# Mutating a nanobody against periplasmic mercury ion-binding protein

The target was the periplasmic mercury ion-binding protein from Pseudomonadota.

Target sequence: MKKLFAALALAAVAPAWAAMQTVTLSVPGMTCETCPITVKHALSKVDGVSKTEVSFEKRQAVVTFDDAKTSVQKLIKATEDAGYPSSVKH

Starting nanobody, numbered sequentially rather than by an antibody scheme: EVQVVESGGGLVQPGGSLRLSCAASGFTFSFSRIWVGWYRQAPGNQHERVAIISSSGRTFYPDSVKGRFTISRDNAKNTGYLQMNSLKSEDTAVYYCAAFLLGDDLKAYWGQGTQVTVSS

This is the structural model for those sequences.
Amino acid sequence: MKKLFAALALAAVAPAWAAMQTVTLSVPGMTCETCPITVKHALSKVDGVSKTEVSFEKRQAVVTFDDAKTSVQKLIKATEDAGYPSSVKH
Amino acid sequence: EVQVVESGGGLVQPGGSLRLSCAASGFTFSFSRIWVGWYRQAPGNQHERVAIISSSGRTFYPDSVKGRFTISRDNAKNTGYLQMNSLKSEDTAVYYCAAFLLGDDLKAYWGQGTQVTVSS
Repeated sequence: MKKLFAALALAAVAPAWAAMQTVTLSVPGMTCETCPITVKHALSKVDGVSKTEVSFEKRQAVVTFDDAKTSVQKLIKATEDAGYPSSVKH
Repeated sequence: EVQVVESGGGLVQPGGSLRLSCAASGFTFSFSRIWVGWYRQAPGNQHERVAIISSSGRTFYPDSVKGRFTISRDNAKNTGYLQMNSLKSEDTAVYYCAAFLLGDDLKAYWGQGTQVTVSS
């Protein structure tokens, strides 16, 4: 009873406190002058992404996102759809 | 040991053509999981990506080469190709092949480069 009501209350209350996650993507093909701009744009267009920090020196993108709206797999697909294969850096 | 080796570079006159090859070896996985990219760097310039082909065959080109360069792949031969037509002096550069192995931990393998010189 209490667990069921608490779950429903959380669903009713909280897009503003949905779990924000941060992932680092390795993007090794990002070796050209305009490459970081294209990758940042592709990631920033994904619904649920709140911040994208792209490092040319590290060939990485650090993405903050709402895991209720999107997923790491969708972020990887977004960079692939822009022509940049990527993977999670652990 | 994974290796990527470019070949087919050389000296060519403006308006001419060259075909570069990117031979990949030492993989324990199918080449069908590989993306192939071609990059170039001229002295004093930054790297430019001139073509990439996905594992499914989707291609991407910058405007500087679109319509003149064509990337392709032959998965049976573990080889990517760059057909370069209507070459111009500004295409003079060292051309590098990259192979991107898809997986949980994406790997990138770079060749040593092949010189392309477009000059009269």

Every structure and binding verdict here came from computation, not from experiment.

## Candidate 1: D105E

Honestly, the D105E mutant looked like an improvement on the starting design in the prediction. Asp105, in the binder's CDR3, had only grazed target Ser87. Glutamate, one methylene longer, brushed the target's C-terminal stretch from Ser87 to His90, and binder Asp104 gained a backbone hydrogen bond to target His90. The extra reach may have helped the loop settle against that tail. This candidate became the current lead.

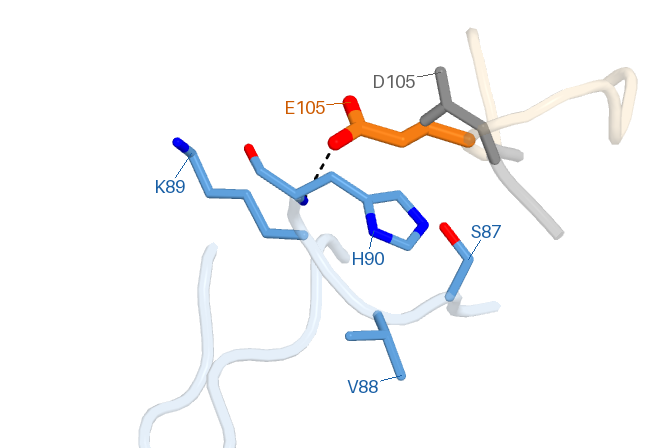
D105E, with the old side chain in gray, the new one in orange, and target Ser87, Val88, Lys89 and His90 in blue. Only one of the repeated predictions is pictured each time, with dashes for its possible hydrogen bonds; the text counts only contacts that most of the models share.

## Candidate 2: A108I

The model said A108I weakened the interface relative to the current lead. In CDR3, isoleucine packed against target Pro28, which alanine had hardly reached. However, binder Phe100 lost its own packing there, binder Trp110 came off target Thr31, and the hydrogen bond to target His90 disappeared. In this version of the loop, the added bulk seemed to displace its neighbors.

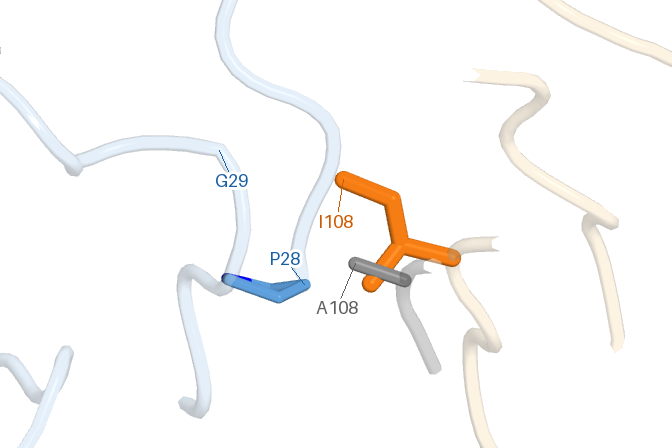
A108I beside target Pro28 and Gly29.

## Candidate 3: W35F and F60E

The predicted effect of W35F plus F60E on target engagement was a large reduction. In the current lead, CDR1's Trp35 lay against target Glu80, Gly83 and Pro85, while CDR2's Phe60 covered target Asp81, Ala82 and Gly83. The mutant could not be placed reliably. A smaller ring may have left a gap, and glutamate may have been repelled by the target's acidic helix end, but the two effects were not separated.

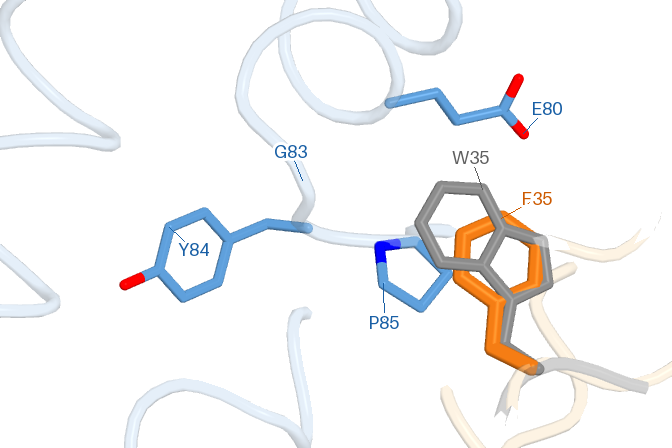
W35F overlaid on the current lead's pose, with target Glu80, Gly83, Tyr84 and Pro85.

## Candidate 4: W35V and F100Y

Frankly, the W35V and F100Y mutant looked like a big step backward in the model, with no dependable binding mode. Binder Phe100, in CDR3, had rested on target Pro28, Gly29 and Pro85, sharing that last proline with binder Trp35. Valine removed a broad ring and tyrosine added a polar hydroxyl, either of which could have spoiled the packing.

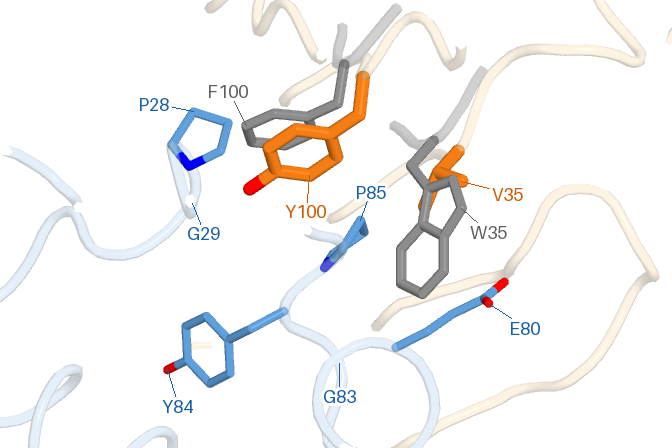
W35V and F100Y near target Pro28, Gly29, Glu80, Gly83 and Pro85.

## Candidate 5: F60D and D104N

According to the model, F60D with D104N severely weakened the interface, and no convincing complex emerged. Aspartate replaced the binder ring next to target Asp81, plausibly trading packing for charge repulsion. Binder Asp104 had bonded to target His90 through its backbone, which asparagine could also do in principle, though neither mutation was tested alone.

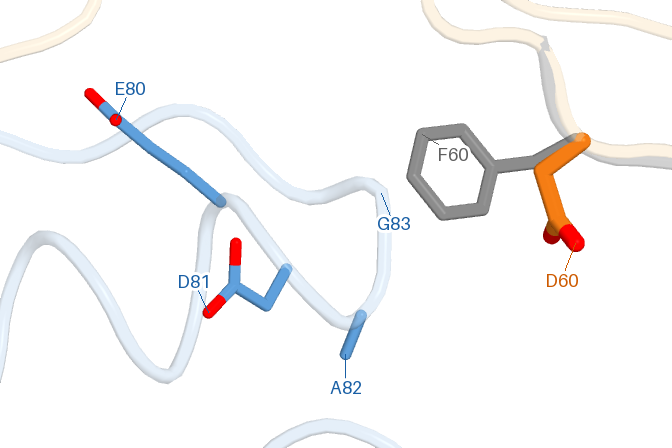
F60D superimposed on the current lead's pose, beside target Glu80, Asp81, Ala82 and Gly83.

## Candidate 6: E105D and L106Y

With E105D and L106Y, predicted engagement fell far below that of the current lead. Binder Leu106 had nestled against target Pro28, Pro85 and Ser86, with its backbone hydrogen-bonded to target Ser87. Tyrosine may have been too large for that spot, while E105D undid the earlier gain. The mutant's position on the target was uncertain, so crowding remained a guess.

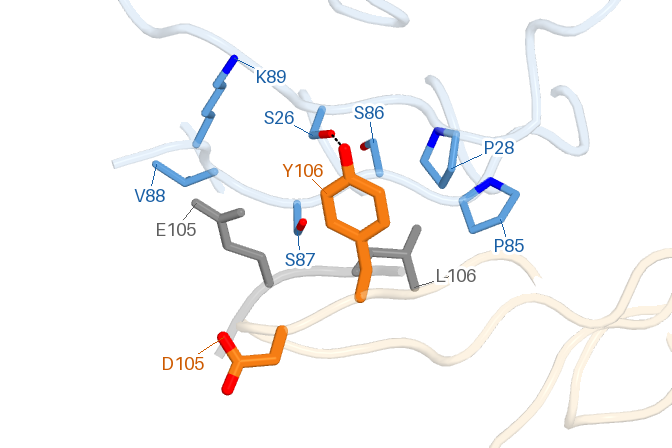
L106Y and E105D with target Ser26, Pro28 and Pro85 through Lys89.

## Candidate 7: F29V and L106V

The F29V and L106V mutant looked like an improvement in predicted binding. Binder Val106 kept leucine's contacts and backbone hydrogen bond, and added packing against target Ser87. Binder Leu102 also settled onto target Pro85, although the bond from binder Asp104 to target His90 was lost.

Valine is compact and favors an extended backbone, which may have suited pairing with this target segment. Binder position 29, in CDR1, made no lasting contact before or after, but an indirect contribution could not be excluded. Both mutations were carried forward in the current lead.

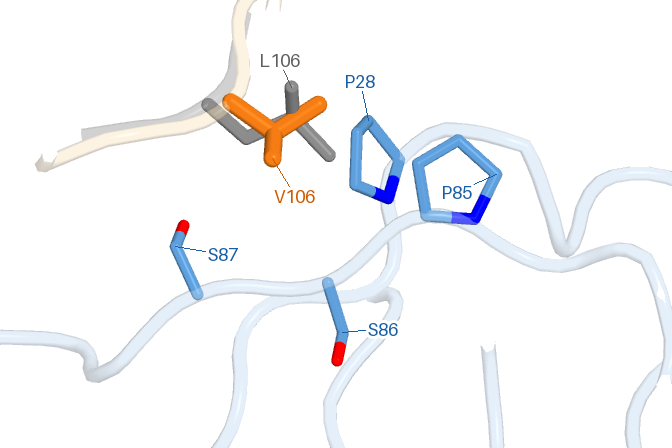
L106V with target Pro28, Pro85, Ser86 and Ser87.

## Candidate 8: F100T

The model said F100T greatly weakened the interface, leaving no trustworthy docking. This single mutation isolated the value of binder Phe100. Target Pro28, Gly29 and Pro85 offered proline rings and exposed backbone, good partners for a flat aromatic face. Threonine was probably too small and polar to cover them.

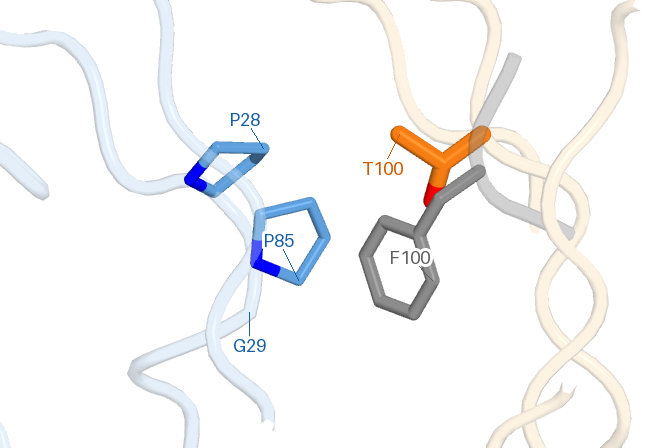
F100T near target Pro28, Gly29 and Pro85.

## Candidate 9: I52L and F60K

The computed effect of I52L with F60K was sharply reduced engagement, without a well-defined complex. In CDR2, Ile52 had only skimmed target Gly83 and Pro85. Lysine at binder position 60 might have complemented target Asp81, yet this candidate fared as poorly as those with an acid there. That suggested the ring mattered more than charge, although each replacement came with a second mutation.

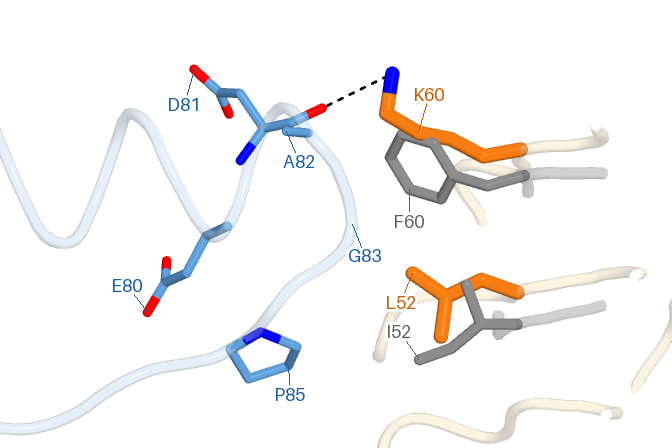
F60K and I52L beside target Glu80, Asp81, Ala82, Gly83 and Pro85.

## Candidate 10: G103A and V106I

Honestly, the modelled G103A and V106I mutant looked like a step backward. Binder Ile106 kept valine's contacts and even reached target Ser26. But binder position 103 lost its light touch on target Ser87, binder Leu102 left target Pro85, and binder Arg58 sat close to another positive charge, target Lys77. Either the added bulk or the loss of glycine's flexibility could have shifted the fit.

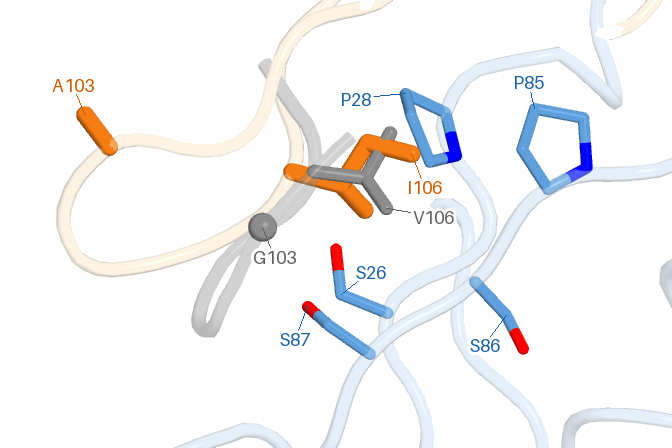
V106I and G103A with target Ser26, Pro28, Pro85, Ser86 and Ser87.

## Candidate 11: F100W and L102H

In the model, F100W plus L102H weakened the interface badly, and the nanobody found no reliable orientation. Binder Phe100 and Leu102 had both leaned on target Pro85. The larger indole may not have fitted, or the more polar histidine may have been a poor neighbor for the proline.

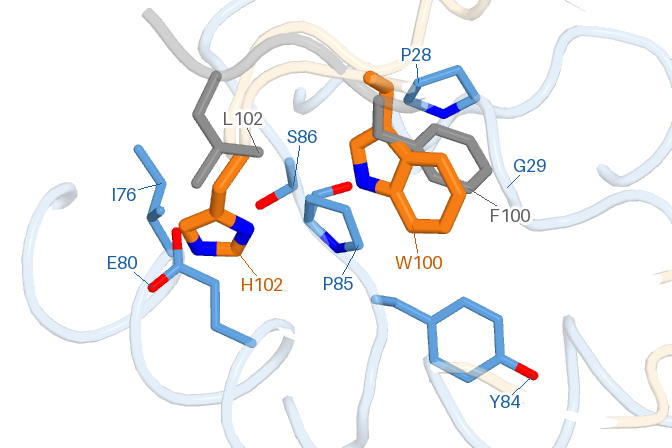
F100W and L102H laid onto the current lead's pose, with target residues including Pro28, Gly29, Tyr84 and Pro85.

## Candidate 12: W35L and I52K

Expected engagement with W35L and I52K was far lower than for the current lead, and the bound arrangement was unresolved. Leucine kept binder position 35 hydrophobic but lacked tryptophan's wide face for spanning target Glu80, Gly83 and Pro85. Lysine introduced a charge beside the same patch, where partial burial could have been costly.

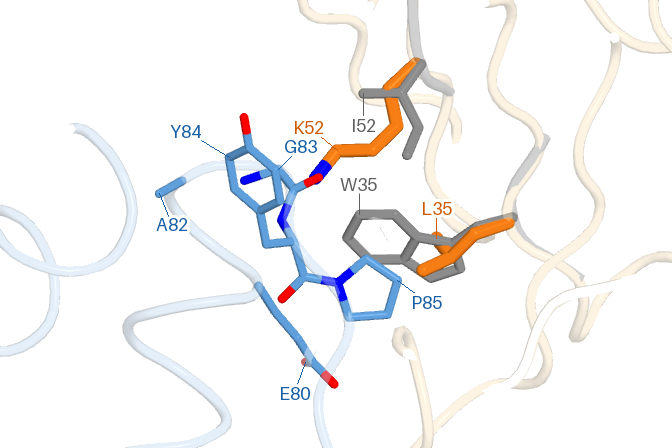
W35L and I52K overlaid on the current lead's pose, near target Glu80, Ala82, Gly83, Tyr84 and Pro85.

## Candidate 13: V106T

The V106T mutant looked like a step backward in the prediction. Threonine, similar in shape to valine, kept the backbone bond to target Ser87 and added a hydrogen bond to the backbone of target Ser86. Binder Tyr39 also gained packing on target Gly29. However, packing against target Ser87 was lost, and the new bond perhaps did not repay the cost of stripping water from the hydroxyl.

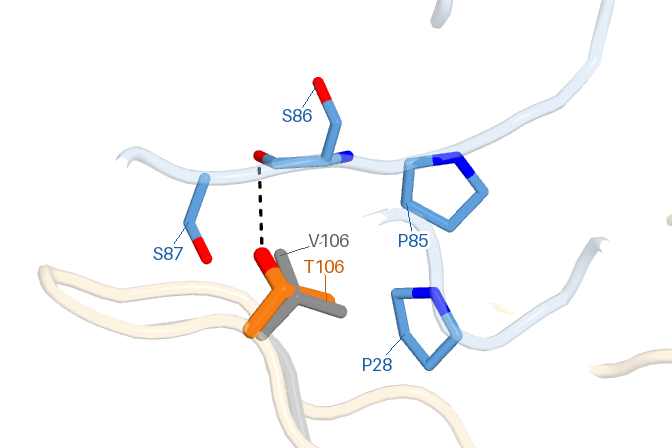
V106T beside target Pro28, Pro85, Ser86 and Ser87.

## Candidate 14: L102P and A108I

The model said L102P with A108I strengthened the interface. Binder Pro102 gave up leucine's contact with target Pro85. Binder Ile108 packed on target Pro28, as alanine by now also had, and binder Phe100 again lost that contact. The gains appeared in the nanobody's framework: His47 hydrogen-bonded to the backbone of target Thr31, while Arg49 bonded to the backbone of target Ala82 and packed against target Gly83.

A108I alone had hurt in candidate 2, so its effect may have depended on the surrounding loop, which now carried Val106 and a potentially stiffening proline. Alternatively, the proline simply outweighed it. This double mutant became the current lead.

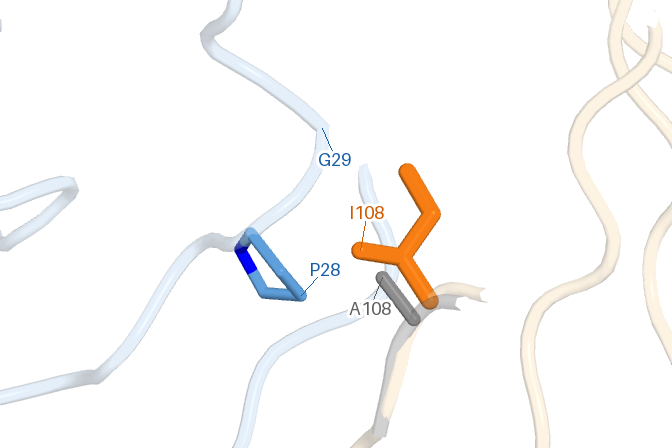
A108I next to target Pro28 and Gly29.

## Candidate 15: R58Y and D104G

The predicted effect of R58Y with D104G was a steep drop in engagement. In CDR2, Arg58 had held target Asp81 through a salt bridge, packing and a hydrogen bond to its backbone, whereas neutral tyrosine made no persistent contact. Binder Gly104 no longer brushed target His90, and binder His47 lost its bond to the backbone of target Thr31. Losing the charge pair was a plausible cause, but glycine could also have loosened CDR3.

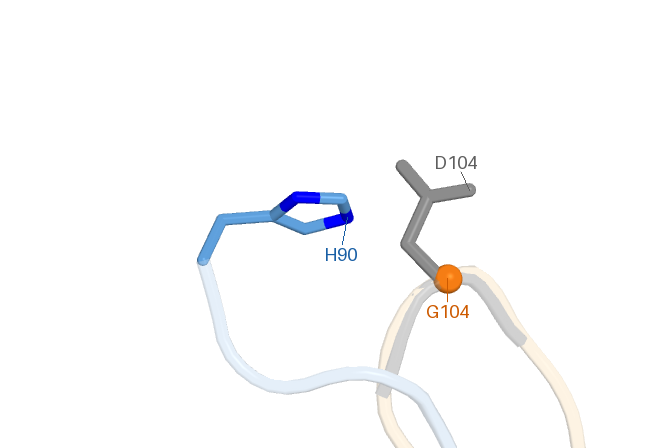
D104G with target His90.

## Candidate 16: D104E

Honestly, the D104E mutant looked like a wash in the model. Either acid made only glancing contact with target Ser87, Val88 and His90, so the extra length apparently bought nothing. The current lead kept Asp104.

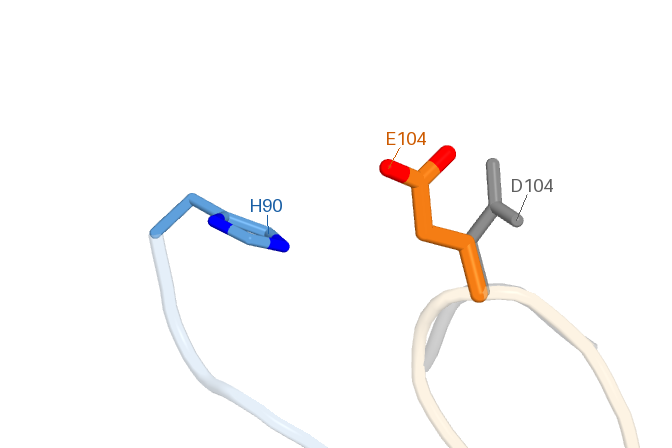
D104E with target His90.

## Candidate 17: F100Y and D104N

The model had F100Y plus D104N weakening the interface by a wide margin. Binder Tyr100 still packed on target Gly29 and Pro85, while binder Asn104 lost a faint contact with target His90. Farther away, the contacts that binder His47 and Arg49 had gained in candidate 14 disappeared. The small local changes did not explain so large a drop, and neither mutation could be singled out.

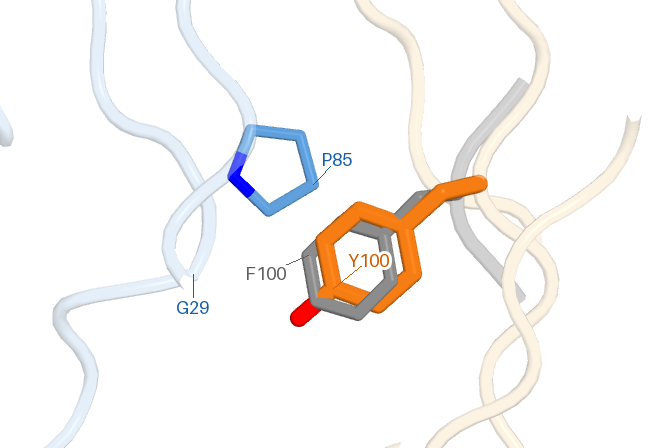
F100Y beside target Gly29 and Pro85.

## Candidate 18: W35V

With W35V alone, computed engagement was drastically reduced, and no credible complex was found. Valine was presumably too short to replace tryptophan across target Glu80, Gly83 and Pro85. This isolated the importance of binder Trp35 and agreed with the double mutants carrying phenylalanine, valine or leucine there.

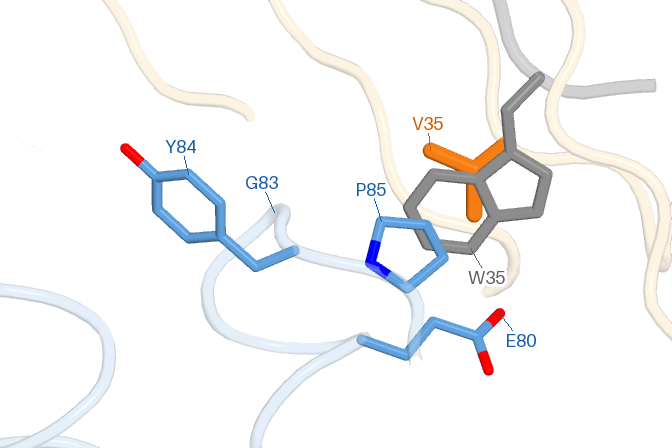
W35V near target Glu80, Gly83, Tyr84 and Pro85.

## Candidate 19: F100I

The F100I mutant looked like a step backward in predicted binding. Isoleucine held on to target Pro85 but lost target Gly29. Hydrophobicity seemed to do only part of the job, with phenylalanine's flat ring better shaped to bridge both residues.

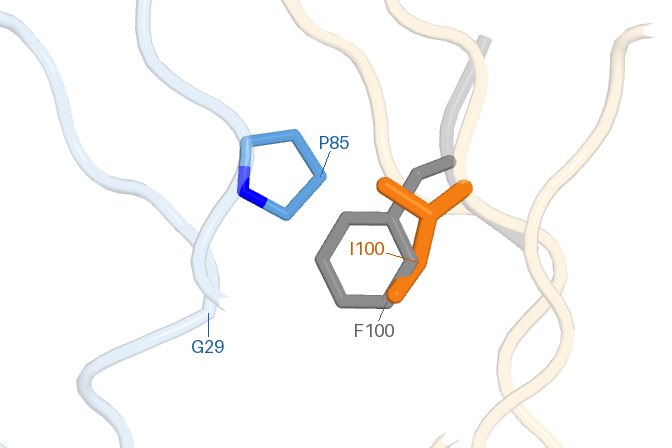
F100I with target Gly29 and Pro85.

## The overall best and what the predictions favored

Candidate 14 was the best design, predicted to bind far better than the start. It carried F29V, L102P, D105E, L106V and A108I.

Final sequence: EVQVVESGGGLVQPGGSLRLSCAASGFTVSFSRIWVGWYRQAPGNQHERVAIISSSGRTFYPDSVKGRFTISRDNAKNTGYLQMNSLKSEDTAVYYCAAFLPGDEVKIYWGQGTQVTVSS

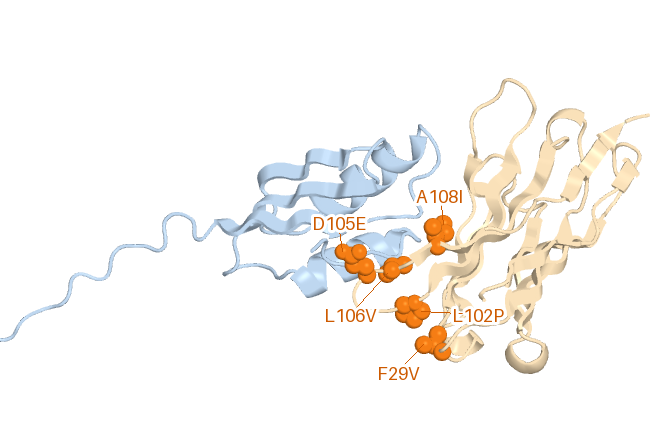
The whole final complex, with the target in pale blue, the binder in pale orange and side chains that differ from the start as orange spheres.

The predictions favored aromatic faces over the target's proline- and glycine-rich loops and the adjoining helix end. That meant binder Trp35 on target Glu80, Gly83 and Pro85, binder Phe60 on target Asp81 through Gly83, and binder Phe100 on target Gly29 and Pro85.

Around that core, they favored a positive Arg58 on the binder opposite target Asp81, plus framework side chains able to hydrogen-bond to exposed target backbone. Binder Tyr39 reached target Gly29, binder His47 reached target Thr31, and binder Arg49 reached target Ala82 and Gly83. Binder Gln46 and Trp110 added packing on target Glu33 and Thr31, respectively. None of these framework positions was varied.

In CDR3, the preferred combination was a long, acidic Glu105 reaching target His90, a compact, nonpolar Val106 with its backbone bonded to target Ser87, and Ile108 on target Pro28, accompanied by binder Pro102.

On the binder, the predictions argued against shrinking Trp35, replacing Phe100 or making position 106 polar. On the less direct evidence of double mutants, they also disfavored a charge at position 60, extra bulk at 106 and the loss of Arg58.